# Editing a minibinder against the ferric uptake regulation protein

Our target is the ferric uptake regulation protein: MSSTIPALPANYRTVLDVVEAAGPGTHLTAQEIWLRSRRLQPRIGFATVHRGLLRLHQLGAVMKIEVPGGASAVYEPAATPHAHFRCAGCGTIDDLAFAVPAETVKALAARLGVAIEAETITFTGRCATCASDDGLERV

The binder starts from this sequence: SREEEIRRRMERRGFDRGFEEFERYFREFQRFLRGFSRRTREELEELFLDNFENLIEDAESFEEFEREQGLVVRVLVQLARQLQQ

Computed backbone of the complex, before any changes:
């Protein structure tokens, strides 16, 4: 992390350390982050973890992956923008090497007169296993 | 008591004018917990107090502390409802 990140309360530093230690491809809910954070800071509160994740997301230090249908959001360390796929059958979340082309994001921002600072894309469907159970043909 | 310790922590941060509102939130949370077992109520009350201690220490200003109290309560109510399921 660069020295340009504002000073963080110790509890928020702990939250960031937990998210970064989980590593790429590991998607943790706030509750899972809280449980891991308590190993380092035994009195860290559950709402404190939520507040820390909100602040870290605003600072660009973590990515928040919204899940359609009201399931809990998951978090991972900040990385090159990419999309996610969530299986509605088994709940697995996979990373996808896809992002909206930068030119398209720029054009949209210009059309709306806004600055776009982040994008979050999650596809929901059925993984190969769950799709086979529904009788969908493999390609 | 934990409540008196909360008041002392708020005094050290200059947040003591918010103690009446804190007590109001705590009493409302206790009322919300009436449907829970004694053990679960005690655990959630301790968690409530832990989270407010964290907020008192983490907030950069009284305005932030005052604004964030509602979020703390909402998150804890959500957690408690998940425990009922």

Every structure and binding outcome we discuss comes from computation, not from experimental measurement.

## 1. Asn51 to Leu

Changing Asn51 to Leu, in the binder's third helix, is predicted to disfavor binding. Asn51 rests against the target's Gly45 and Ala47 and hydrogen bonds to the backbone of Phe46, Ala47 and Thr48, where a target helix begins. Leucine is similar in size but its side chain cannot make those bonds, which may be why the variant has no reliable placement. The starting design remains our parent sequence, the one we edit and compare against.

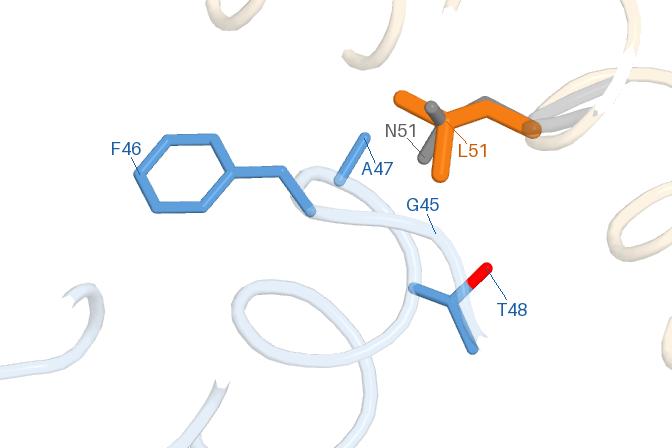
Asn51 to Leu, laid onto the earlier pose, with the old side chain gray, the new one orange, and the target's Gly45, Phe46, Ala47 and Thr48 blue. Each close-up shows one of several predicted models, with close polar atoms joined by dashes; the text counts only contacts that most of the models share.

## 2. Glu53 to Ala

With Glu53 changed to Ala, the binder is expected to bind much as before. This glutamate in the third helix forms a salt bridge with the target's Arg43, whereas alanine makes no lasting contact. The bridge seems dispensable, as charge pairs exposed to water often are. The edit is not carried forward.

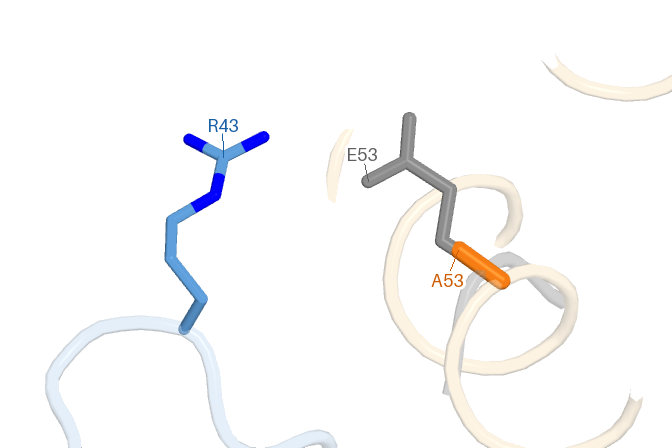
Glu53 to Ala, shown with the target's Arg43.

## 3. Leu47 to Arg

Once Leu47 becomes Arg, the binder is predicted to grip the target more loosely than the parent sequence does. Leu47, also in the third helix, lies against the target's Trp34. With arginine, we get no dependable model of the complex. A compact, greasy side chain probably suits that aromatic surface better than a long, charged one, and we keep leucine.

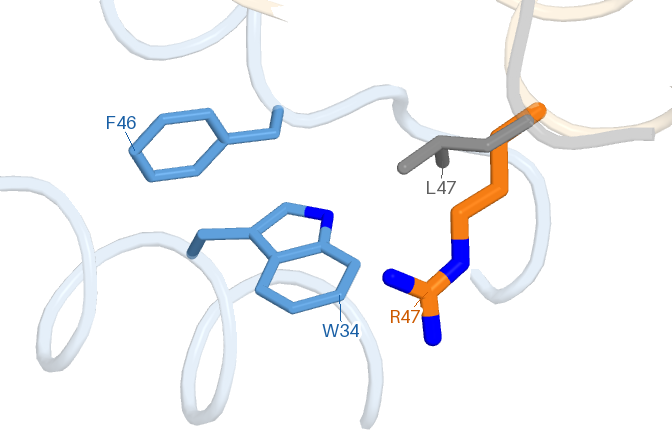
Leu47 to Arg, shown with the target's Trp34 and Phe46.

## 4. Arg9 to Tyr

Replacing Arg9 with Tyr, in the binder's first helix, has a neutral influence on predicted binding. Arg9 sits near the target's Arg43, placing positive charge beside positive charge. Tyrosine removes that pairing but finds no stable contact of its own. Any repulsion here appears to cost little, and the parent sequence stays as it is.

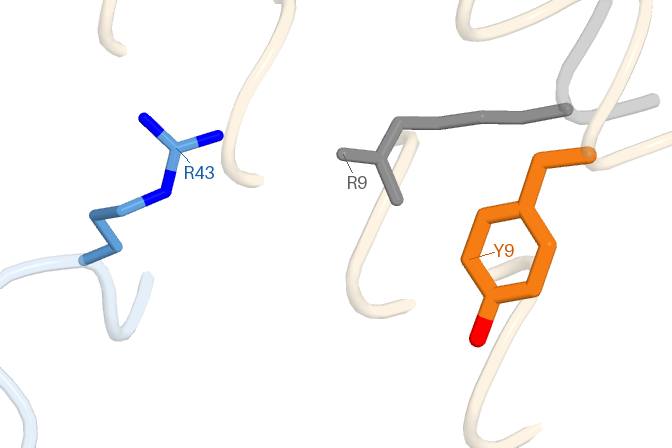
Arg9 to Tyr, shown with the target's Arg43.

## 5. Asn54 to His

With Asn54 changed to His, the prediction is that the binder binds less avidly. From the third helix, Asn54 hydrogen bonds to the backbone of the target's Gly45, and both touches and hydrogen bonds to Thr48. The histidine variant cannot be positioned with confidence. Histidine is polar too, but its ring may be too bulky to reproduce that geometry. We keep asparagine.

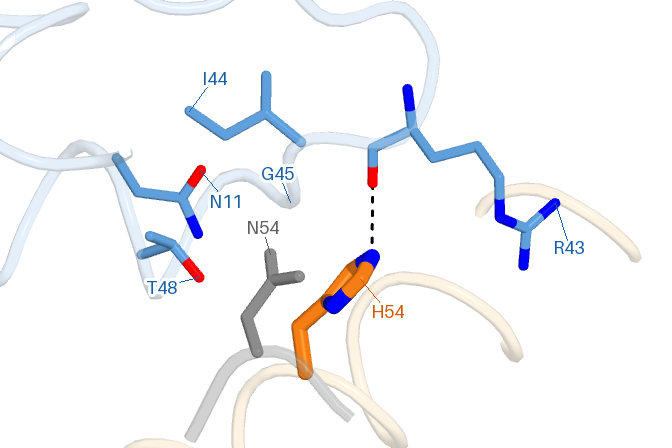
Asn54 to His, shown with the target's Asn11, Arg43, Ile44, Gly45 and Thr48.

## 6. Asn54 to Asp

Once Asn54 becomes Asp, the modelled grip is about as tight as that of the parent sequence. Aspartate preserves the hydrogen bonds to the target's Gly45 and Thr48 and still leans on Thr48, although the binder's Glu64 loses its salt bridge to the target's Arg51. Taken with histidine, this suggests that a short polar shape matters more here than charge. Asn54 stays.

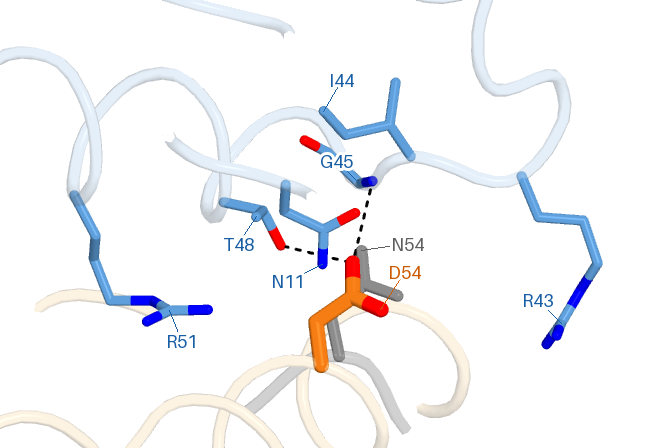
Asn54 to Asp, shown with target residues including Gly45, Thr48 and Arg51.

## 7. Val72 to Thr

Changing Val72 to Thr, in the binder's fourth helix, favors binding in the prediction. Valine sits against the target's Ala47. Threonine, which swaps a methyl group for a hydroxyl, only grazes Phe46 and Ala47, and the whole binder shifts.

Now the binder's Asn54 hydrogen bonds to the backbone of the target's Arg43 and rests on Gly45, while the binder's Asp58 hydrogen bonds to Thr48. In exchange, the binder's Asn51 lets go of the target's Ala47 and the Thr48 backbone. The gain seems to come from this rearrangement, since threonine itself contributes so little contact. Thr72 enters the parent sequence.

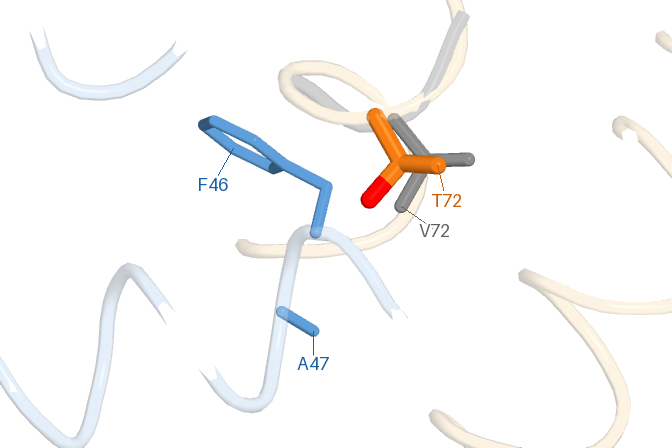
Val72 to Thr, with the old binder laid onto the new pose, beside the target's Phe46 and Ala47.

## 8. Val75 to Leu

With Val75 changed to Leu, the binder is expected to bind far less avidly. In the shifted pose, this fourth-helix valine nestles against the target's Gln31, Trp34 and Phe46. Leucine is also hydrophobic, yet the variant has no trustworthy placement. Perhaps the space is too tight for a longer, differently branched side chain. We retain valine.

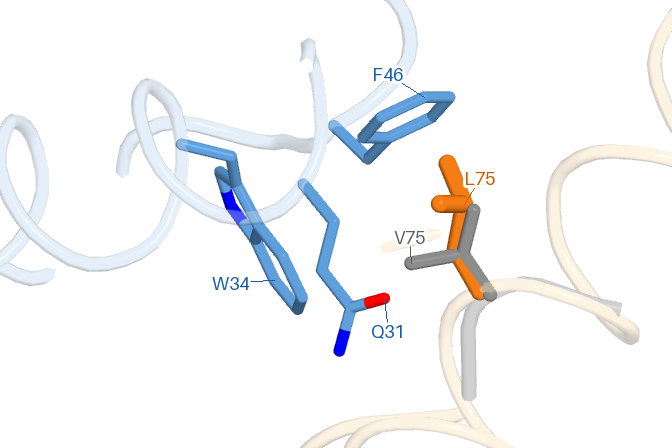
Val75 to Leu, laid onto the earlier pose, beside the target's Gln31, Trp34 and Phe46.

## 9. Glu60 to Ala

Once Glu60 becomes Ala, the predicted grip is looser than that of the parent sequence. Glu60, in the loop after the binder's third helix, lies along the target's Arg51 and forms a salt bridge with it. Alanine makes no persistent contact.

Other contacts go too: the binder's Asn54 leaves the target's Gly45, its Leu76 leaves Trp34, and its Asp58 backbone loses a hydrogen bond to Arg51. The glutamate may therefore help steady this pose, and it stays.

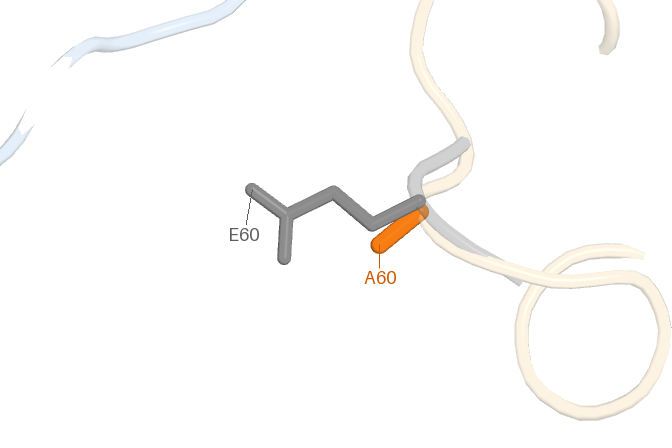
Glu60 to Ala, with the old binder laid onto the new pose and no target residue near enough to draw.

## 10. Ala59 to Ile

Replacing Ala59 with Ile, in the same binder loop, leaves predicted binding about where it was. Both side chains merely brush the target's Arg51, and the binder's neighboring Glu60 stops lying against that arginine. The added hydrocarbon apparently finds little to hold, and we leave the parent sequence unchanged.

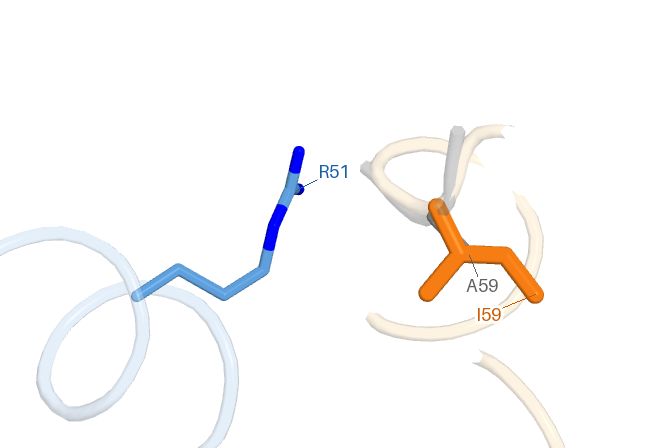
Ala59 to Ile, shown with the target's Arg51.

## 11. Ala59 to Tyr

With Ala59 changed to Tyr, the binder is predicted to bind much less avidly. Alanine's faint contact with the target's Arg51 gives way to a complex that cannot be modelled reliably. Since isoleucine is tolerated, some growth is possible, but a long, rigid aromatic group may crowd the loop or the interface. Alanine stays.

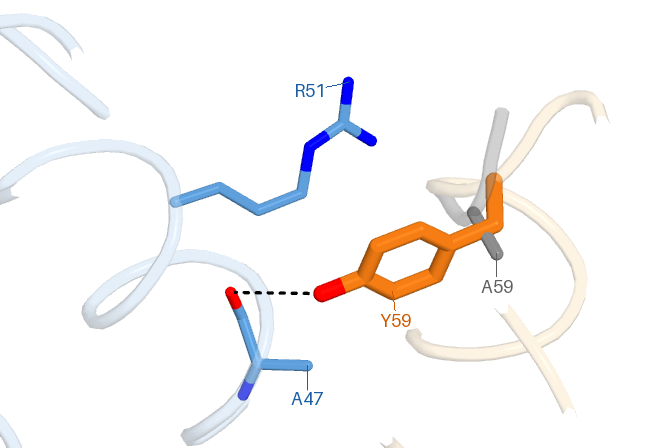
Ala59 to Tyr, shown with the target's Ala47 and Arg51.

## 12. Asp58 to Glu

Once Asp58 becomes Glu, the binder is expected to grip more tightly than the parent sequence does. At the end of the third helix, Asp58 hydrogen bonds to the target's Thr48 and, through its own backbone, to Arg51. Glutamate keeps both bonds and also settles against Thr48, so its extra methylene plausibly improves the fit.

Elsewhere, the binder's Arg2 is no longer close to the target's like-charged Arg43, and the binder's Asn54 loses touch with Gly45. We carry Glu58 forward alongside Thr72.

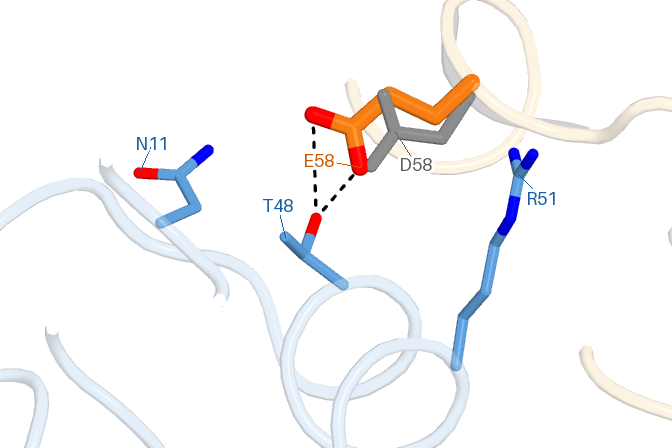
Asp58 to Glu, shown with the target's Asn11, Thr48 and Arg51.

## 13. Asn51 to Asp

Changing the binder's Asn51 to Asp strongly favors predicted binding. In the parent sequence, this asparagine holds only the backbone of the target's Phe46. Aspartate hydrogen bonds to the backbone of Phe46, Ala47 and Thr48, adds a bond to the Thr48 side chain, and fits against Gly45 and Ala47.

Why might that help? The first turn of a helix exposes backbone NH groups and carries a partial positive charge. A short carboxylate is well suited to cap it, and that is probably what we are seeing.

The pose shifts again. The binder's Leu47 now touches the target's Gly45, and its Asn54 trades the Arg43 backbone for that of Gly45. The binder's Leu55 leaves Ala47, its Glu58 loses the bond to Thr48, and its Arg2 is near Arg43 once more. Asp51 joins the parent sequence.

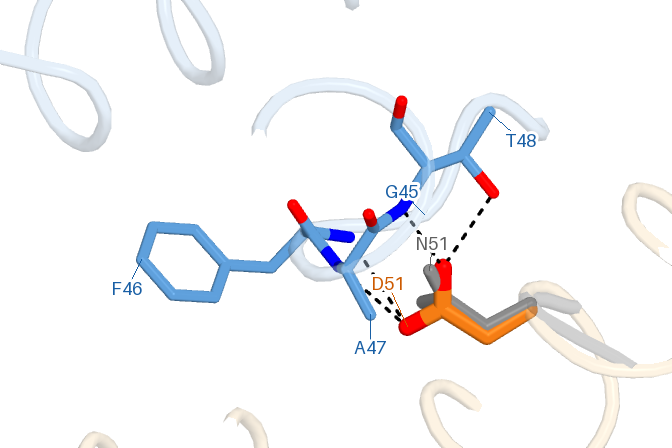
Asn51 to Asp, with the old binder laid onto the new pose, beside the target's Gly45, Phe46, Ala47 and Thr48.

## 14. Leu55 to Glu

With Leu55 changed to Glu, the modelled binder binds less avidly. This third-helix leucine lies against the target's Arg51. Glutamate does too, but forms no salt bridge, while the binder's Leu76 gains contact with the target's Phe46. These contacts do not clearly explain the decline, though bringing a charge into the interface without a partner could be costly. We keep leucine.

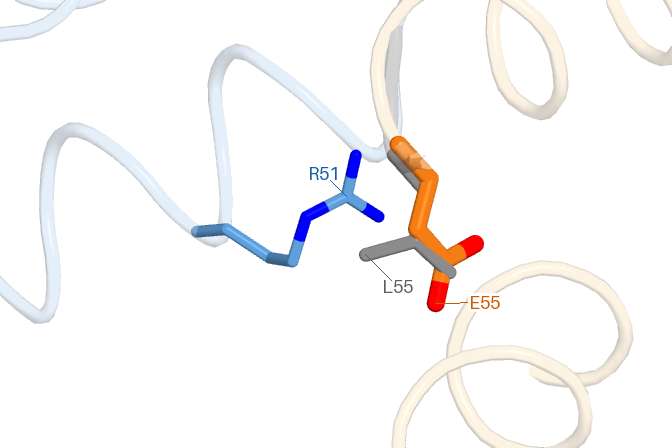
Leu55 to Glu, shown with the target's Arg51.

## 15. Asp51 to Ala

Once the binder's Asp51 becomes Ala, the predicted grip is far looser than that of the parent sequence. Alanine removes the carboxylate that bonds to the target's Phe46, Ala47 and Thr48, and no convincing pose emerges. That supports our reading of the helix cap as an anchor. Aspartate stays.

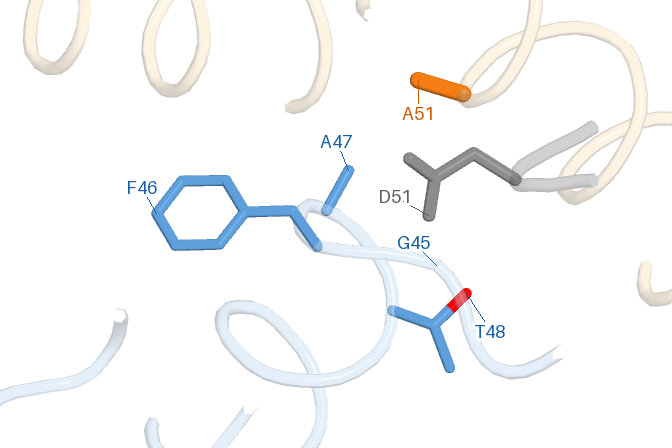
Asp51 to Ala, shown with the target's Gly45, Phe46, Ala47 and Thr48.

## 16. Asp51 to Glu

Replacing the binder's Asp51 with Glu strongly disfavors binding in the model. The negative charge survives, yet the close fit against the target's Gly45 through Thr48 gives way to an uncertain placement. Charge alone seems insufficient, and the extra methylene probably carries the carboxylate past its partners. We set this edit aside.

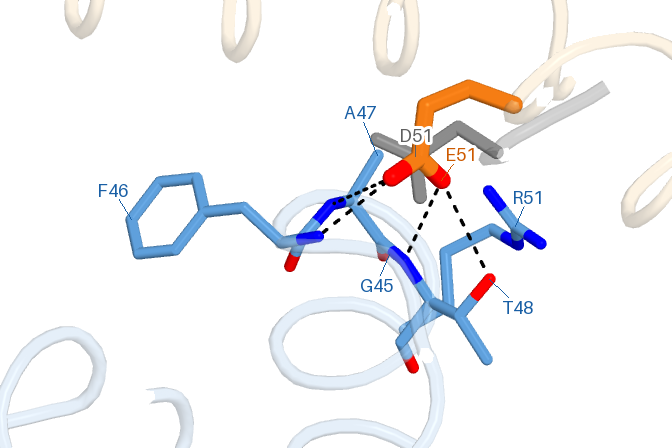
Asp51 to Glu, shown with the target's Gly45 through Thr48 and Arg51.

## 17. Asp51 to Ile

With Asp51 changed to Ile, the binder is expected to bind far less avidly. Isoleucine offers hydrocarbon where aspartate offers hydrogen bond acceptors, and the variant cannot be reliably placed. Like leucine earlier, it would presumably cover the target's exposed backbone NH groups without satisfying them. The parent sequence keeps Asp51.

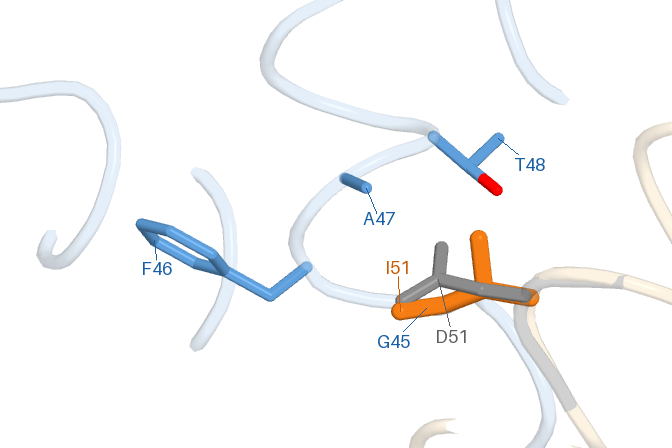
Asp51 to Ile, laid onto the earlier pose, beside the target's Gly45, Phe46, Ala47 and Thr48.

## 18. Asp51 to Gln

Once Asp51 becomes Gln, the binder is predicted to grip much more loosely than the parent sequence does. It adopts a different pose, in which glutamine leans on the target's Trp34 and retains only the backbone bond to Phe46 from aspartate's network. As with glutamate, the side chain appears too long to cap the helix well. We stay with aspartate.

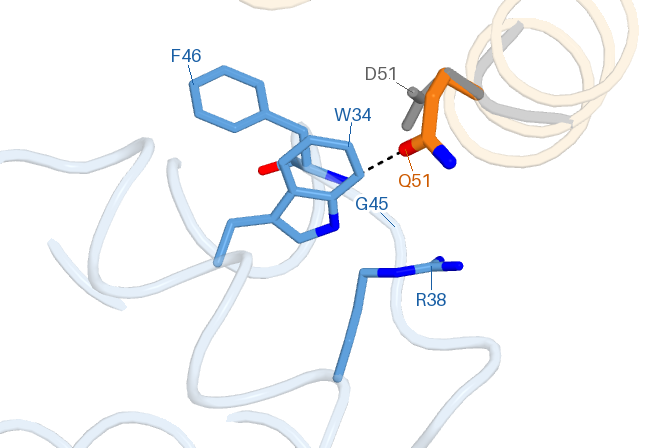
Asp51 to Gln, with the old binder laid onto the new pose, beside the target's Trp34, Arg38, Gly45 and Phe46.

## 19. Val75 to Thr

Changing the binder's Val75 to Thr has little influence on predicted binding. Valine now sits against the target's Phe46, Ala47 and His50, and threonine keeps the contacts with Phe46 and Ala47. Threonine shares valine's compact, branched shape, so shape may matter more than strict hydrophobicity. That also fits leucine's result, although it comes from the earlier pose. Valine remains.

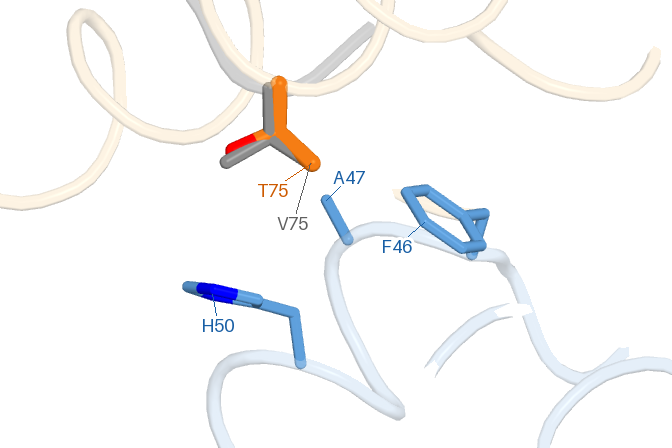
Val75 to Thr, shown with the target's Phe46, Ala47 and His50.

## What the predictions favor

The best design overall combines Val72 to Thr, Asp58 to Glu and Asn51 to Asp. It has a confidently modelled interface and is predicted to bind far better than the starting design.

Its sequence is: SREEEIRRRMERRGFDRGFEEFERYFREFQRFLRGFSRRTREELEELFLDDFENLIEEAESFEEFEREQGLTVRVLVQLARQLQQ

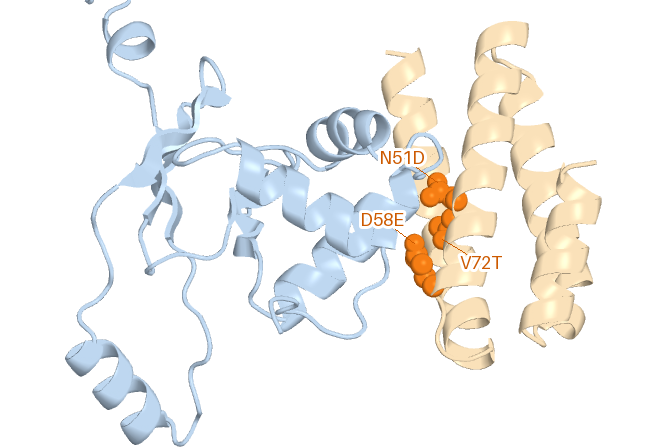
The whole final complex, with the target pale blue, the binder pale orange, and side chains that differ from the start as orange spheres.

Above all, the predictions favor a short hydrogen bond acceptor at binder position 51, best of all aspartate, facing the start of the target's Phe46 helix. Beside it, position 54 suits a short polar residue, asparagine or aspartate, to engage the target's Gly45 and Thr48.

Around that center, they favor hydrophobic contact from the binder's Leu47 to the target's Trp34, and from its Leu55 to Arg51. Binder position 75 suits a compact, branched side chain against Phe46 and Ala47, with the untested Leu79 also touching Phe46.

Toward the target's Arg51, the preference is for well-placed polar groups. In the final model, the binder's Glu58 forms a salt bridge with that arginine and hydrogen bonds to the target's Tyr12, while the binder's Thr72 hydrogen bonds to Arg51 and rests on Ala47. The binder's Glu60 helps in an intermediate pose, though it makes no final contact. By comparison, removing either Glu53 or Arg9 from the starting binder, both near the target's Arg43, changes little.

Finally, the predictions argue against longer or nonpolar side chains at binder position 51, histidine at 54, tyrosine at 59, leucine at 75, and the charged replacements tried for Leu47 and Leu55. Length deserves as much attention as charge: going from aspartate to glutamate improves predicted binding at position 58 and sharply weakens it at position 51.